# Designing an antibody Fv against a TfoX N-terminal domain-containing protein

The target is a TfoX N-terminal domain-containing protein from Bacillaceae.

Target sequence: MEGTIERFESLRTELINHYEATKGSIFGHKGLKVQGKVFVFYNEPNIVVKLKSDDVVRALKLNGAKNFDPMGGKPMREWVEIPYGDHQQWFEYSLKGMAYVKSLLKK

Starting Fv, with each chain numbered sequentially: VH: QVQLVQSGAEVKKPGASVKVSCKASGYTFTDSLMHWVRQAPGQGLEWMGEISPKFGYANYNEKFKSRVTMTRDTSTSTVYMELSSLRSEDTAVYYCARSEKKGKKMLWGQGTTVTVSS VL: DIQMTQSPSSLSASVGDRVTITCRASQGILSRLAWYQQKPGKAPKLLIYSASSLATGVPSRFSGSGSGTDFTFTISSLQPEDIATYYCQQRYDLIRTFGQGTKLEIK

Predicted complex (target, then binder):
């Protein structure tokens, strides 16, 4: 049975090999970058992904998903923490995050 | 050795659906993306979408998104493309194509002719 | 979607000629461009990826250049077997798009 980190590494490999993602890190967490900017990282046992507003609304409907709140009390509006219980959706939202972050860089 | 073998030609009436299969062999099915590309007679190439066989997730060209479904079966190493509500302008050759790591190599199926006529 | 415009739409040349085809993207795509060759009744064949990298087994008379929005495909000395339609494809966006094609004929 695939563990939480192994599930993240699997999607990491796919995004690097077949999309334009590169290895990265943020706050000491393993992550992925697109054109030098982080769009998703692993926060055991969850992922945290940067999403545009309509994708945030959809992702927050997933069971246990919440805005990322590293300081405890001021959630980050564009970053959604998605638990392992929703791991079937991790790849989809990681792709959406990559596209969103990439769109910000063109400006 | 490495092959993509597509299902045979189809003749359909307007309003029907078609499901084209693409069976992969000679490589690890989940290590590559699978694309679908069509070509109407005398026309250029049109990218319809792609599926990740590892994750079963597809990205679709917006033109087809309401009518196309791409799926895969890892136990038979087969991807499927189903196009519904067929119109005469859907008459085309439909290709599956495998992209390797970083898109450095492409392998194409033989093509499946779909003819939509009344 | 990113529009890809090829020029010319058709071209006649003699064996031994230098042939040049251009492809323009409606927005910047970095170097994420591929060139394909298609002979009548056959599936396309990848010639060039990443704007300038030759695919395995492709003769050195084929080359590509460019970045951003403007790309060039060159056949340095046209051979009889190079009669085909040529397509560019952007690989920058998740939604891939092909150019309209350039039909190459022998005079």
């Amino acid at each position: 049975m695939e563990g939480t980190i192994e599930r993240f590494e699997s999607l990491r490999t796919e995004l690097i090999n077949h999309y334009e993602a590169t290895k990265g890190s943020i706050f000491g967490h393993k992550g992925l970058k697109v054109q030098g900017k982080v769009f998703v990282f692993y926060n055991e046992p969850n992922i945290v992904v940067k999403l545009k507003s309509d994708d945030v609304v959809r992702a927050l409907k997933l069971n246990g998903a919440k805005n990322f709140d590293p300081m405890g009390g001021k959630p980050m509006r564009e970053w959604v923490e998605i638990p392992y219980g929703d791991h079937q959706q991790w790849f989809e939202y990681s792709l959406k995050g990559m596209a969103y972050v990439k769109s910000l860089l063109k400006k | 050795q490495v092959q993509l073998v597509q299902s045979g030609a189809e003749v359909k009436k307007p309003g029907a659906s078609v499901k084209v299969s693409c069976k992969a062999s000679g490589y690890t099915f989940t290590d590559s993306l699978m694309h679908w590309v069509r070509q109407a007679p005398g026309q250029g190439l049109e990218w319809m979408g792609e599926i990740s066989p590892k994750f079963g997730y597809a990205n679709y060209n917006e033109k087809f998104k309401s009518r196309v479904t791409m799926t895969r079966d890892t136990s038979t190493s087969t991807v499927y493309m189903e196009l519904s509500s067929l119109r005469s302008e859907d008459t085309a050759v439909y290709y599956c194509a495998r992209s390797e790591k970083k898109g450095k190599k492409m392998l194409w199926g033989q093509g499946t002719t779909v003819t939509v006529s009344s | 979607d990113i529009q890809m415009t090829q020029s010319p739409s058709s071209l006649s040349a003699s064996v031994g000629d230098r042939v040049t085809i251009t492809c323009r993207a409606s927005q910047g795509i970095l170097s994420r461009l591929a060139w394909y060759q298609q002979k009548p009744g056959k599936a396309p064949k990848l010639l060039i990826y990443s704007a300038s990298s030759l695919a395995t087994g492709v003769p050195s008379r084929f080359s590509g250049s460019g970045s951003g929005t403007d790309f060039t495909f060159t056949i340095s000395s046209l051979q009889p077997e190079d009669i085909a339609t040529y397509y560019c494809q952007q690989r920058y966006d998740l939604i891939r798009t092909f150019g309209q094609g350039t039909k190459l004929e022998i005079k």

All structures and changes in binding described here are computed predictions, not laboratory measurements.

## CDR-H2 and the light-chain loops

Q: Is binding gained or reduced with heavy-chain F55L+A58Y and light-chain D93S, taking the starting design as the reference?

A: Gained, by prediction, and this variant becomes the reference. Heavy-chain Phe55 lies against target Ser10, Leu11, Glu14 and Phe91. The smaller leucine keeps only Ser10, but its backbone hydrogen-bonds to target His87. Where alanine makes no lasting contact, heavy-chain Tyr58 meets target Gln88 through packing and a backbone hydrogen bond. Between them, heavy-chain Tyr57 trades target Glu92 for Glu14 and His87.

Light-chain position 93 has little contact either way, so a reseated CDR-H2 is the likely cause, though no change is isolated.

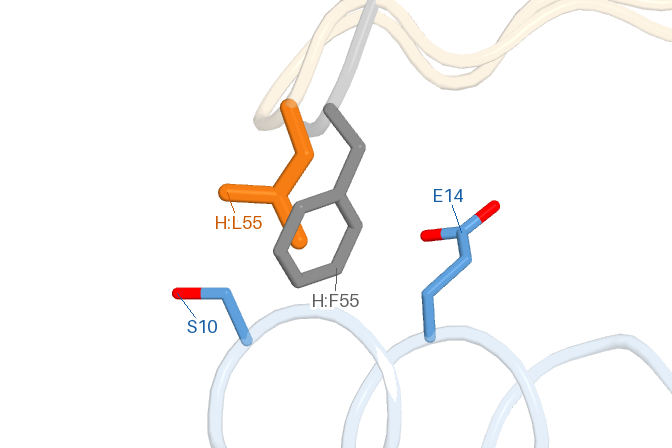
Heavy-chain F55L near target Ser10 and Glu14, with the old binder laid onto the new pose, the old side chain gray, the new one orange and target residues blue. Dashes in these pictures mark polar contacts in a single prediction; the discussion ignores those that don't recur across predictions.

Q: Give me a call on heavy-chain S32D+Y58F and light-chain L94S: keep, cut, or indifferent?

A: Cut; predicted binding worsens greatly. Heavy-chain Phe58 loses tyrosine's hold on target Gln88, and light-chain Ser94 keeps target Leu95 but no longer reaches Tyr19. Heavy-chain position 32 only grazes target His18 in either form. Losing the Gln88 contact and uncovering a hydrophobic patch could both contribute.

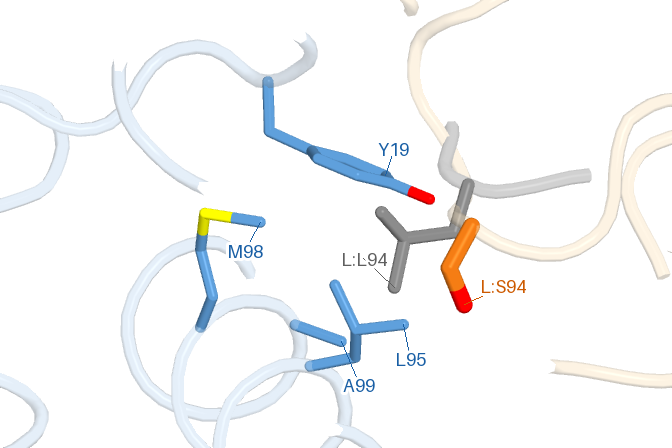
Light-chain L94S beside target Tyr19, Leu95, Met98 and Ala99.

Q: True or false: the variant with heavy-chain L55F+Y58A and light-chain L30K would outperform the reference.

A: False, it is predicted to underperform. Heavy-chain Phe55 again spreads over the target around Leu11 and Phe91, and light-chain Lys30 settles against target Gln35. However, heavy-chain Ala58 loses target Gln88, while heavy-chain Tyr57 leaves target Glu14 and His87. Broader packing by one residue may come at its neighbours' expense.

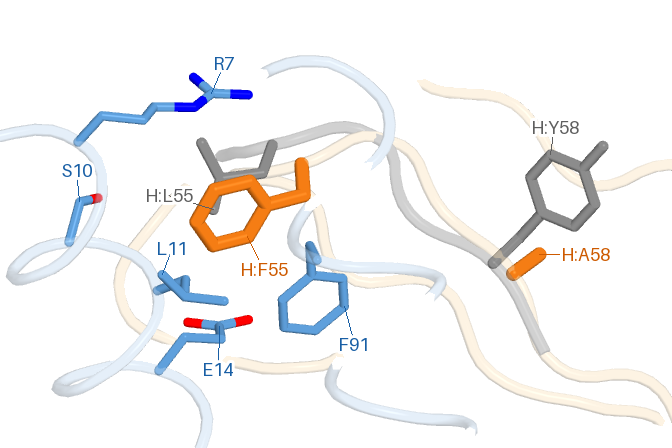
Heavy-chain L55F+Y58A with target Arg7, Ser10, Leu11, Glu14 and Phe91, the old binder laid onto the new pose.

Q: Would heavy-chain Y57F and light-chain Q27E+L30Y help or hurt the interaction?

A: Hurt, and badly, according to the prediction. In the reference, heavy-chain Tyr57 nestles among target Leu11, Glu14, His87 and Phe91, light-chain Gln27 hydrogen-bonds to target Lys106, and light-chain Leu30 skims target Gln35. The variant cannot be placed reliably, so there are no new contacts to explain the drop.

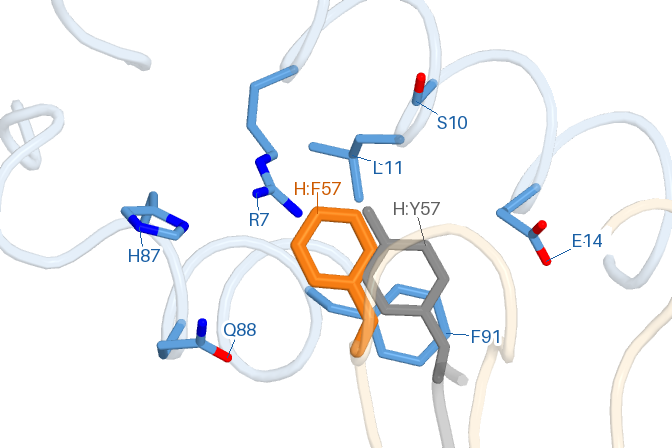
Heavy-chain Y57F among target residues including Leu11, Glu14, His87 and Phe91.

## Around target Glu14 and His18

Q: After heavy-chain S52T+K54R and light-chain A55Q+I95T, does the Fv bind more or less avidly?

A: More avidly, the prediction suggests, and this variant becomes the reference. Heavy-chain Thr52, with its extra methyl group, exchanges serine's hydrogen bond to target Glu14 for packing against His18. Heavy-chain Arg54 rests on target Glu14, which the lysine does not steadily reach, and heavy-chain Lys65 gains a salt bridge to target Glu92. Neither light-chain position holds a contact before or after, but the gain belongs to the whole set.

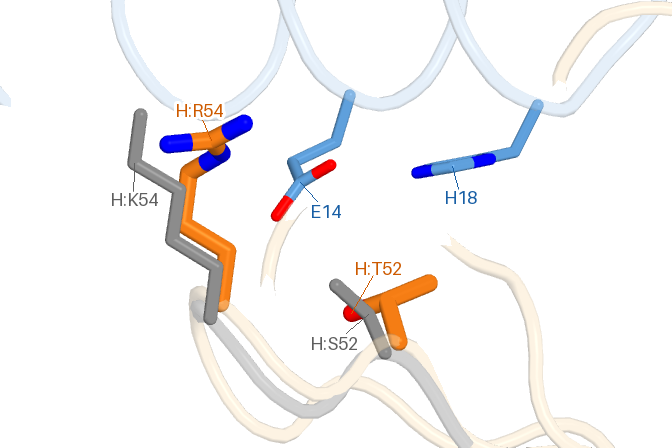
Heavy-chain S52T+K54R beside target Glu14 and His18.

Q: Is binding gained or reduced with heavy-chain R54K alone?

A: Neither; predicted binding is about unchanged, and the reference keeps arginine. Lysine only brushes target Glu14, while heavy-chain Lys102 picks up target Tyr19. Either long, positive side chain seems to suit this spot beside a glutamate, so K54R probably does not account for the previous gain by itself.

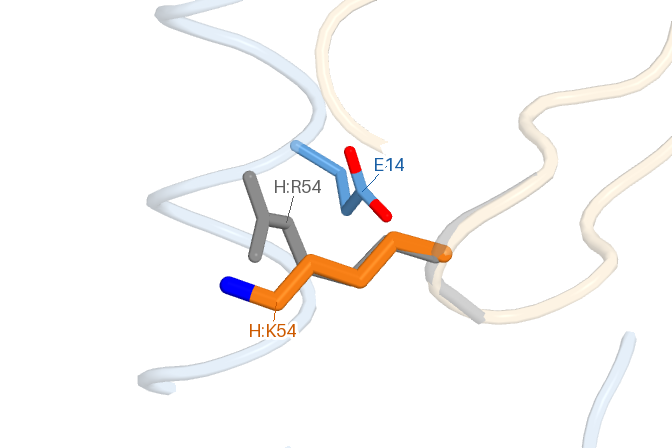
Heavy-chain R54K beside target Glu14.

Q: Keep, cut, or indifferent: what is the call on heavy-chain R54Q+Y58G and light-chain Y92S?

A: Cut; modelled binding falls sharply. Neutral heavy-chain Gln54 hardly reaches target Glu14, and heavy-chain Gly58 loses target Gln88. Light-chain Ser92 adds a hydrogen bond to target Lys102 but gives up the ring's packing there. Heavy-chain Leu55 also loses its bond to target His87. Glycine may loosen CDR-H2, although its effect cannot be separated from the others.

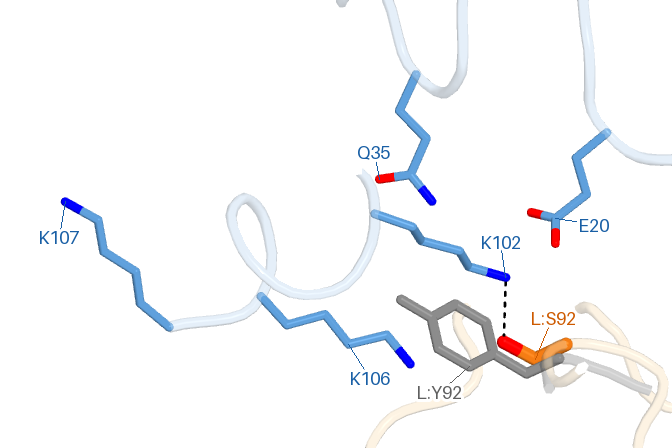
Light-chain Y92S with target Glu20, Gln35, Lys102, Lys106 and Lys107.

## The surface around target His87 and Phe91

Q: True or false: heavy-chain D31T+L33V+Y57F+N59Y would outperform the reference.

A: False, it is expected to underperform. Heavy-chain positions 31 and 33 stay by target His18, Phe57 keeps the tyrosine's packing partners, and Tyr59 lies on target Leu95 just as asparagine does. The contacts do not explain this loss.

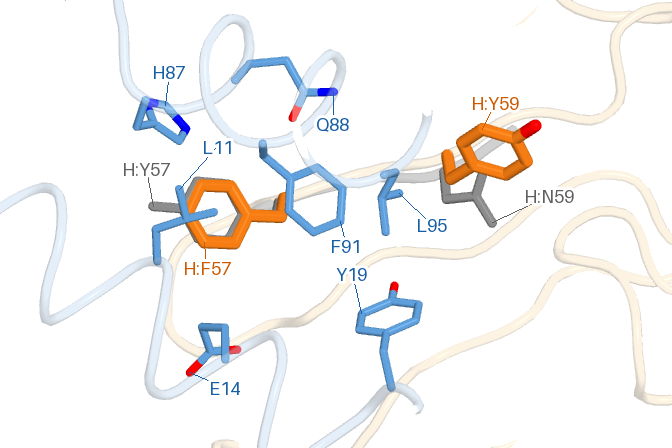
Heavy-chain Y57F+N59Y with target residues including Glu14, His87, Phe91 and Leu95.

Q: Would heavy-chain T52S+L55F+Y58A and light-chain Q55A help or hurt?

A: Hurt, by prediction. These changes restore starting residues, and the pose shifts. Heavy-chain Ser52 regains its hydrogen bond to target Glu14, but Phe55 lacks the leucine's backbone bonds to target Glu14 and His87, and Ala58 lets go of target Gln88. Heavy-chain Tyr57 loses target Leu11, Glu14 and His87, perhaps because its aromatic neighbour now occupies part of that surface. Light-chain position 55 remains without a steady partner.

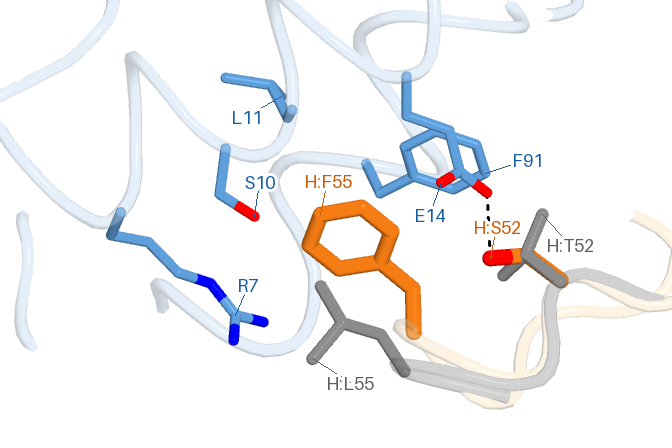
Heavy-chain T52S+L55F with target Arg7, Ser10, Leu11, Glu14 and Phe91, the old binder laid onto the new pose.

Q: After heavy-chain S32Y+L55F+Y57R+Y58T, does the Fv bind more or less avidly?

A: Far less avidly, as modelled. Heavy-chain Arg57 forms a salt bridge with target Glu14 and hydrogen bonds to Ser10 and His87, yet loses Leu11. Heavy-chain Phe55 drops the backbone bonds, Thr58 swaps packing on target Gln88 for another hydrogen bond, and position 32 stays peripheral. Light-chain Arg32 also comes close to the like charge of target Lys102. The new polar contacts may not repay the lost fit and the cost of drawing arginine out of water.

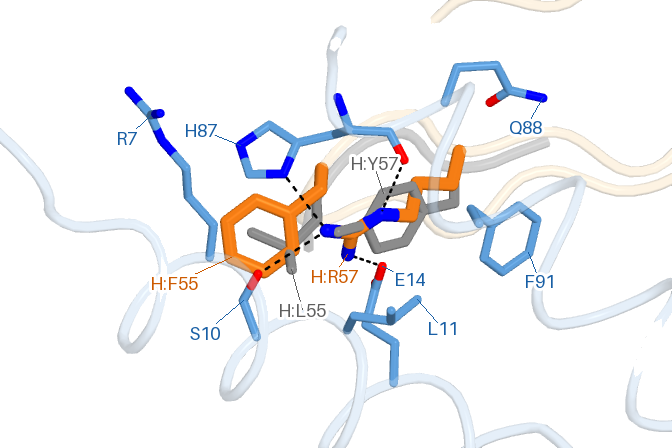
Heavy-chain L55F+Y57R with target residues including Ser10, Leu11, Glu14 and His87.

Q: Is binding gained or reduced with heavy-chain S32N+G56S+Y57N and light-chain L94F?

A: Neither; the prediction is about level, so the reference stands. Heavy-chain Asn57 loses target Leu11 but keeps His87 and Phe91, and hydrogen-bonds to Glu14 and the Gln88 backbone. Heavy-chain Leu55 loses its bond to target His87, while positions 32 and 56 remain marginal. Light-chain Phe94 extends beyond target Tyr19 and Leu95 to Met98 and Ala99. Asparagine may be an adequate substitute, or the wider hydrophobic contact may offset its cost.

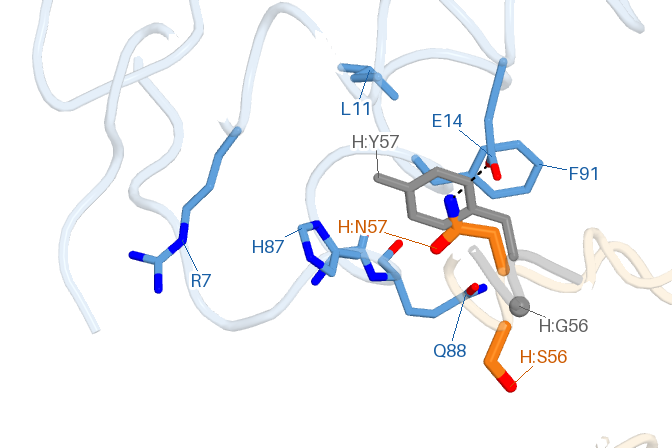
Heavy-chain G56S+Y57N with target residues including Glu14, His87, Gln88 and Phe91.

Q: Give me a call on heavy-chain Y57F alone: keep, cut, or indifferent?

A: Cut; predicted binding is much worse. Only a hydroxyl is removed, and the ring still meets target Leu11, Glu14 and Phe91, but it loses His87. Heavy-chain Thr52 slips off target His18, and heavy-chain Leu55 loses its packing on target Glu14 and its bond to His87.

The tyrosine shows no steady hydrogen bond in the reference, so its polar tip may instead help seat the loop on this partly polar surface. The earlier variants carrying Y57F also fare worse, although one retains these contacts.

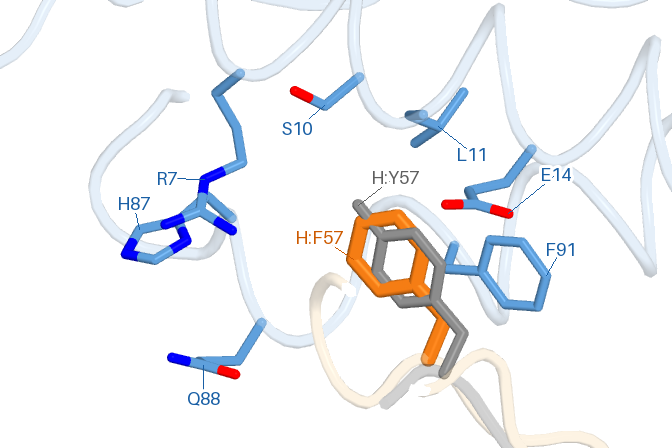
Heavy-chain Y57F with target residues including Leu11, Glu14, His87 and Phe91.

## From target Tyr19 to the CDR-H2 tip

Q: True or false: heavy-chain L33K+E50Y+G56S+N59E would outperform the reference.

A: False, it is predicted to fall far short. In the reference, heavy-chain Leu33 rests on target His18, Glu50 hydrogen-bonds to target Tyr19, Gly56 skirts target Gln88, and Asn59 lies on target Leu95. The variant has no dependable pose. Placing charges at packing sites and a bulky ring at a hydrogen-bonding site are plausible causes.

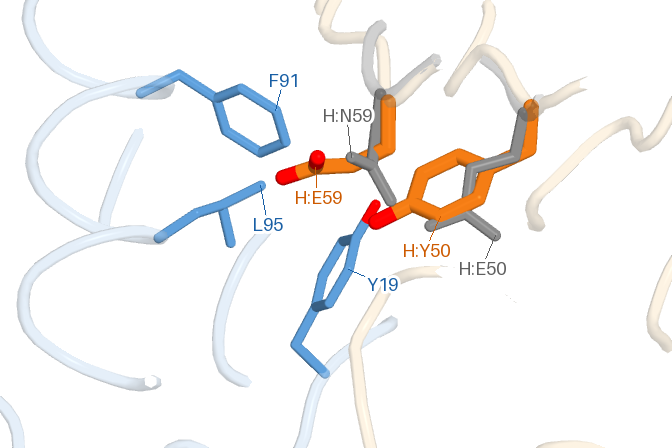
Heavy-chain E50Y+N59E with target Tyr19, Phe91 and Leu95, the variant laid onto the reference pose.

Q: Would heavy-chain R54K+L55F+Y58A help or hurt?

A: Hurt, as computed. Heavy-chain Lys54 and Phe55 both bond to target Glu14 through their backbones, but heavy-chain positions 55 and 57 lose target His87, and Ala58 loses target Gln88. Since R54K alone is about neutral, L55F+Y58A is the likely cause, consistent with the other variants that restore this pair.

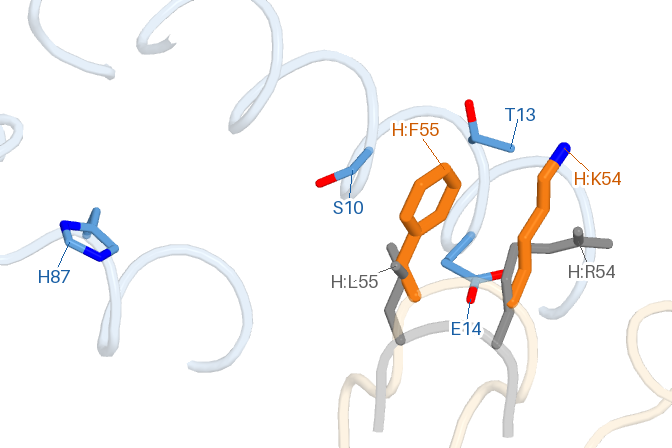
Heavy-chain R54K+L55F beside target Ser10, Thr13, Glu14 and His87.

## CDR-H3 and the surrounding loops

Q: After heavy-chain E100D, does the Fv bind more or less avidly?

A: More avidly, by prediction, and this variant becomes the reference. Neither glutamate nor aspartate steadily touches the target. However, neighbouring heavy-chain Lys101 gains packing on target His18 and a hydrogen bond to the Ile16 backbone, and heavy-chain Leu33 reaches target Tyr19. Shortening the side chain while keeping its charge probably acts indirectly, by altering how CDR-H3 sits.

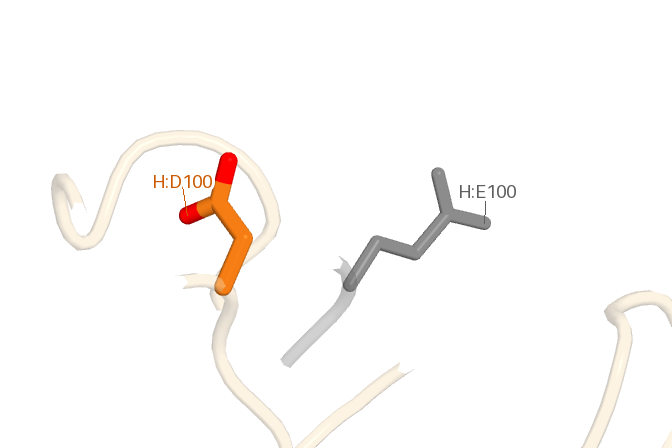
Heavy-chain E100D, with no target residue near enough to draw.

Q: What is the call on heavy-chain D31H+T52Q+Y57L and light-chain R96M: keep, cut, or indifferent?

A: Cut; expected binding worsens greatly. In the reference, heavy-chain Thr52 now hydrogen-bonds to target Glu14 as well as packing against His18, and heavy-chain Tyr57 fills its usual site. Heavy-chain Asp31 and light-chain Arg96 make only glancing contact. The variant's placement is too uncertain to read, but glutamine may be too long, and leucine lacks both the ring and the polar tip of tyrosine.

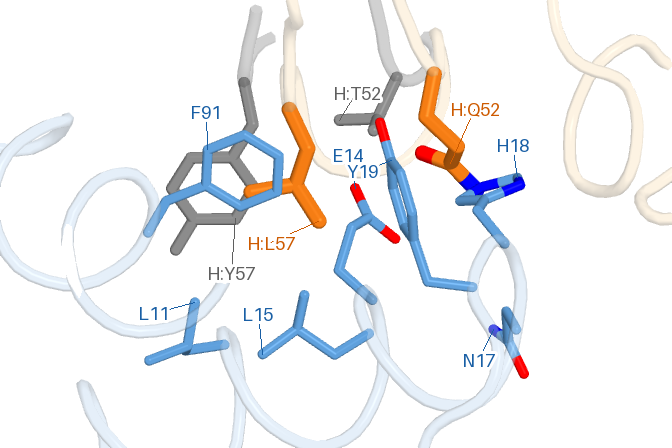
Heavy-chain T52Q+Y57L with target residues including Leu11, Glu14, His18 and Phe91, the variant laid onto the reference pose.

Q: True or false: heavy-chain T30N+S32T+R54N+Y57V would outperform the reference.

A: False, its predicted binding is far weaker. Heavy-chain Thr30 and Ser32 merely skim target His18, whereas heavy-chain Arg54 forms a salt bridge with target Glu14 in this reference. Asparagine removes that charge, and valine is probably too short and nonpolar for the tyrosine's site. With no trustworthy pose, these remain inferences.

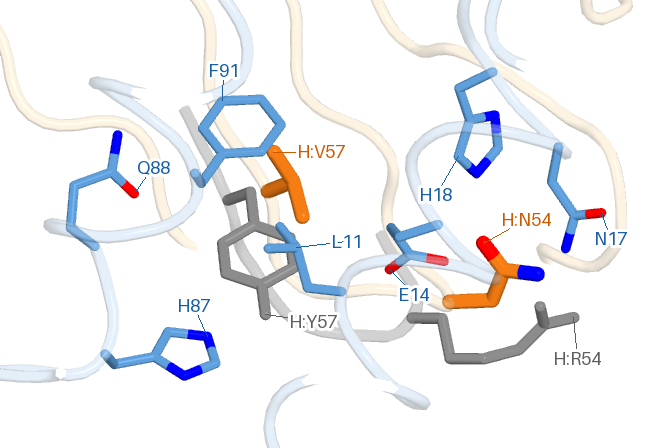
Heavy-chain R54N+Y57V with target residues including Leu11, Glu14, His87 and Phe91, the variant laid onto the reference pose.

Q: Would heavy-chain G56R and light-chain R32P+R96Y help or hurt?

A: Hurt, severely, in the prediction. Light-chain Arg32 sits near the like charge of target Lys102 but forms a salt bridge with target Glu20, which proline cannot do. Heavy-chain Gly56 lightly touches target His87 and Gln88, and light-chain Arg96 grazes target Tyr19. Their replacements might crowd these sites, but no reliable complex emerges to show it.

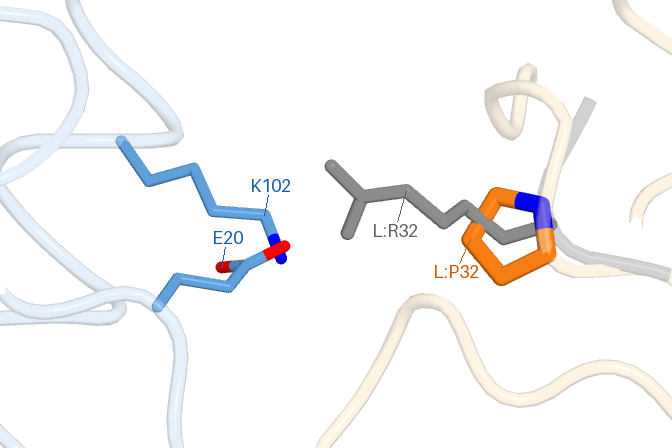
Light-chain R32P with target Glu20 and Lys102, the variant laid onto the reference pose.

## The whole interface

The best design carries heavy-chain S52T+K54R+F55L+A58Y+E100D and light-chain A55Q+D93S+I95T. It is predicted to bind far better than the starting Fv, and its interface is modelled with confidence.

Final sequence: VH: QVQLVQSGAEVKKPGASVKVSCKASGYTFTDSLMHWVRQAPGQGLEWMGEITPRLGYYNYNEKFKSRVTMTRDTSTSTVYMELSSLRSEDTAVYYCARSDKKGKKMLWGQGTTVTVSS VL: DIQMTQSPSSLSASVGDRVTITCRASQGILSRLAWYQQKPGKAPKLLIYSASSLQTGVPSRFSGSGSGTDFTFTISSLQPEDIATYYCQQRYSLTRTFGQGTKLEIK

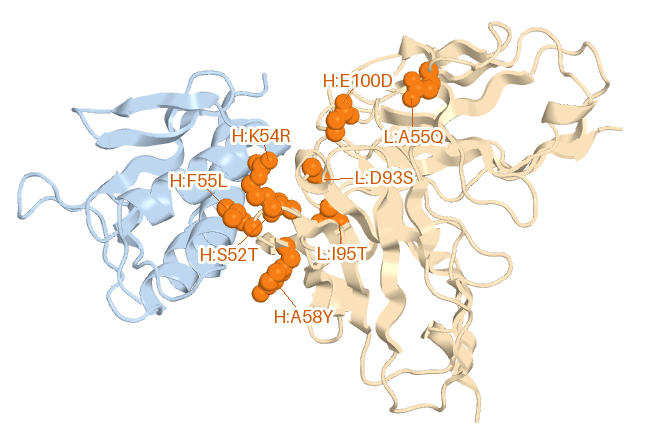
The final complex, with the target pale blue, the binder pale orange and side chains that differ from the start as orange spheres.

Against this target, the predictions favor a CDR-H2 that spans from target Glu14 to His87 and Gln88. On the heavy chain, that means Leu55 together with Tyr58, a small polar residue such as Thr52, and arginine or lysine at 54. Heavy-chain Tyr57, set among target Leu11, Glu14, His87 and Phe91, is strongly preferred to phenylalanine. Of its replacements, only asparagine appears in a variant that holds level, and it comes with other changes.

In CDR-H3, the predictions favor the shorter Asp100, with heavy-chain Lys101 reaching the target from Ile16 to Tyr19. Other supporting contacts are not tested singly. Hydrophobic heavy-chain Leu33 and light-chain Leu94 join hydrogen-bonding heavy-chain Glu50 around target Tyr19, and aromatic light-chain Tyr92 lies against target Lys102 and Lys106. Salt bridges link light-chain Arg32 to target Glu20 and heavy-chain Lys65 to target Glu92.

The predictions disfavor restoring heavy-chain Phe55 with Ala58, placing a purely hydrophobic residue at heavy-chain position 57, and combinations that disturb the partners of target Tyr19 or Glu20. They favor keeping the whole of CDR-H2 seated over adding contacts at any single residue.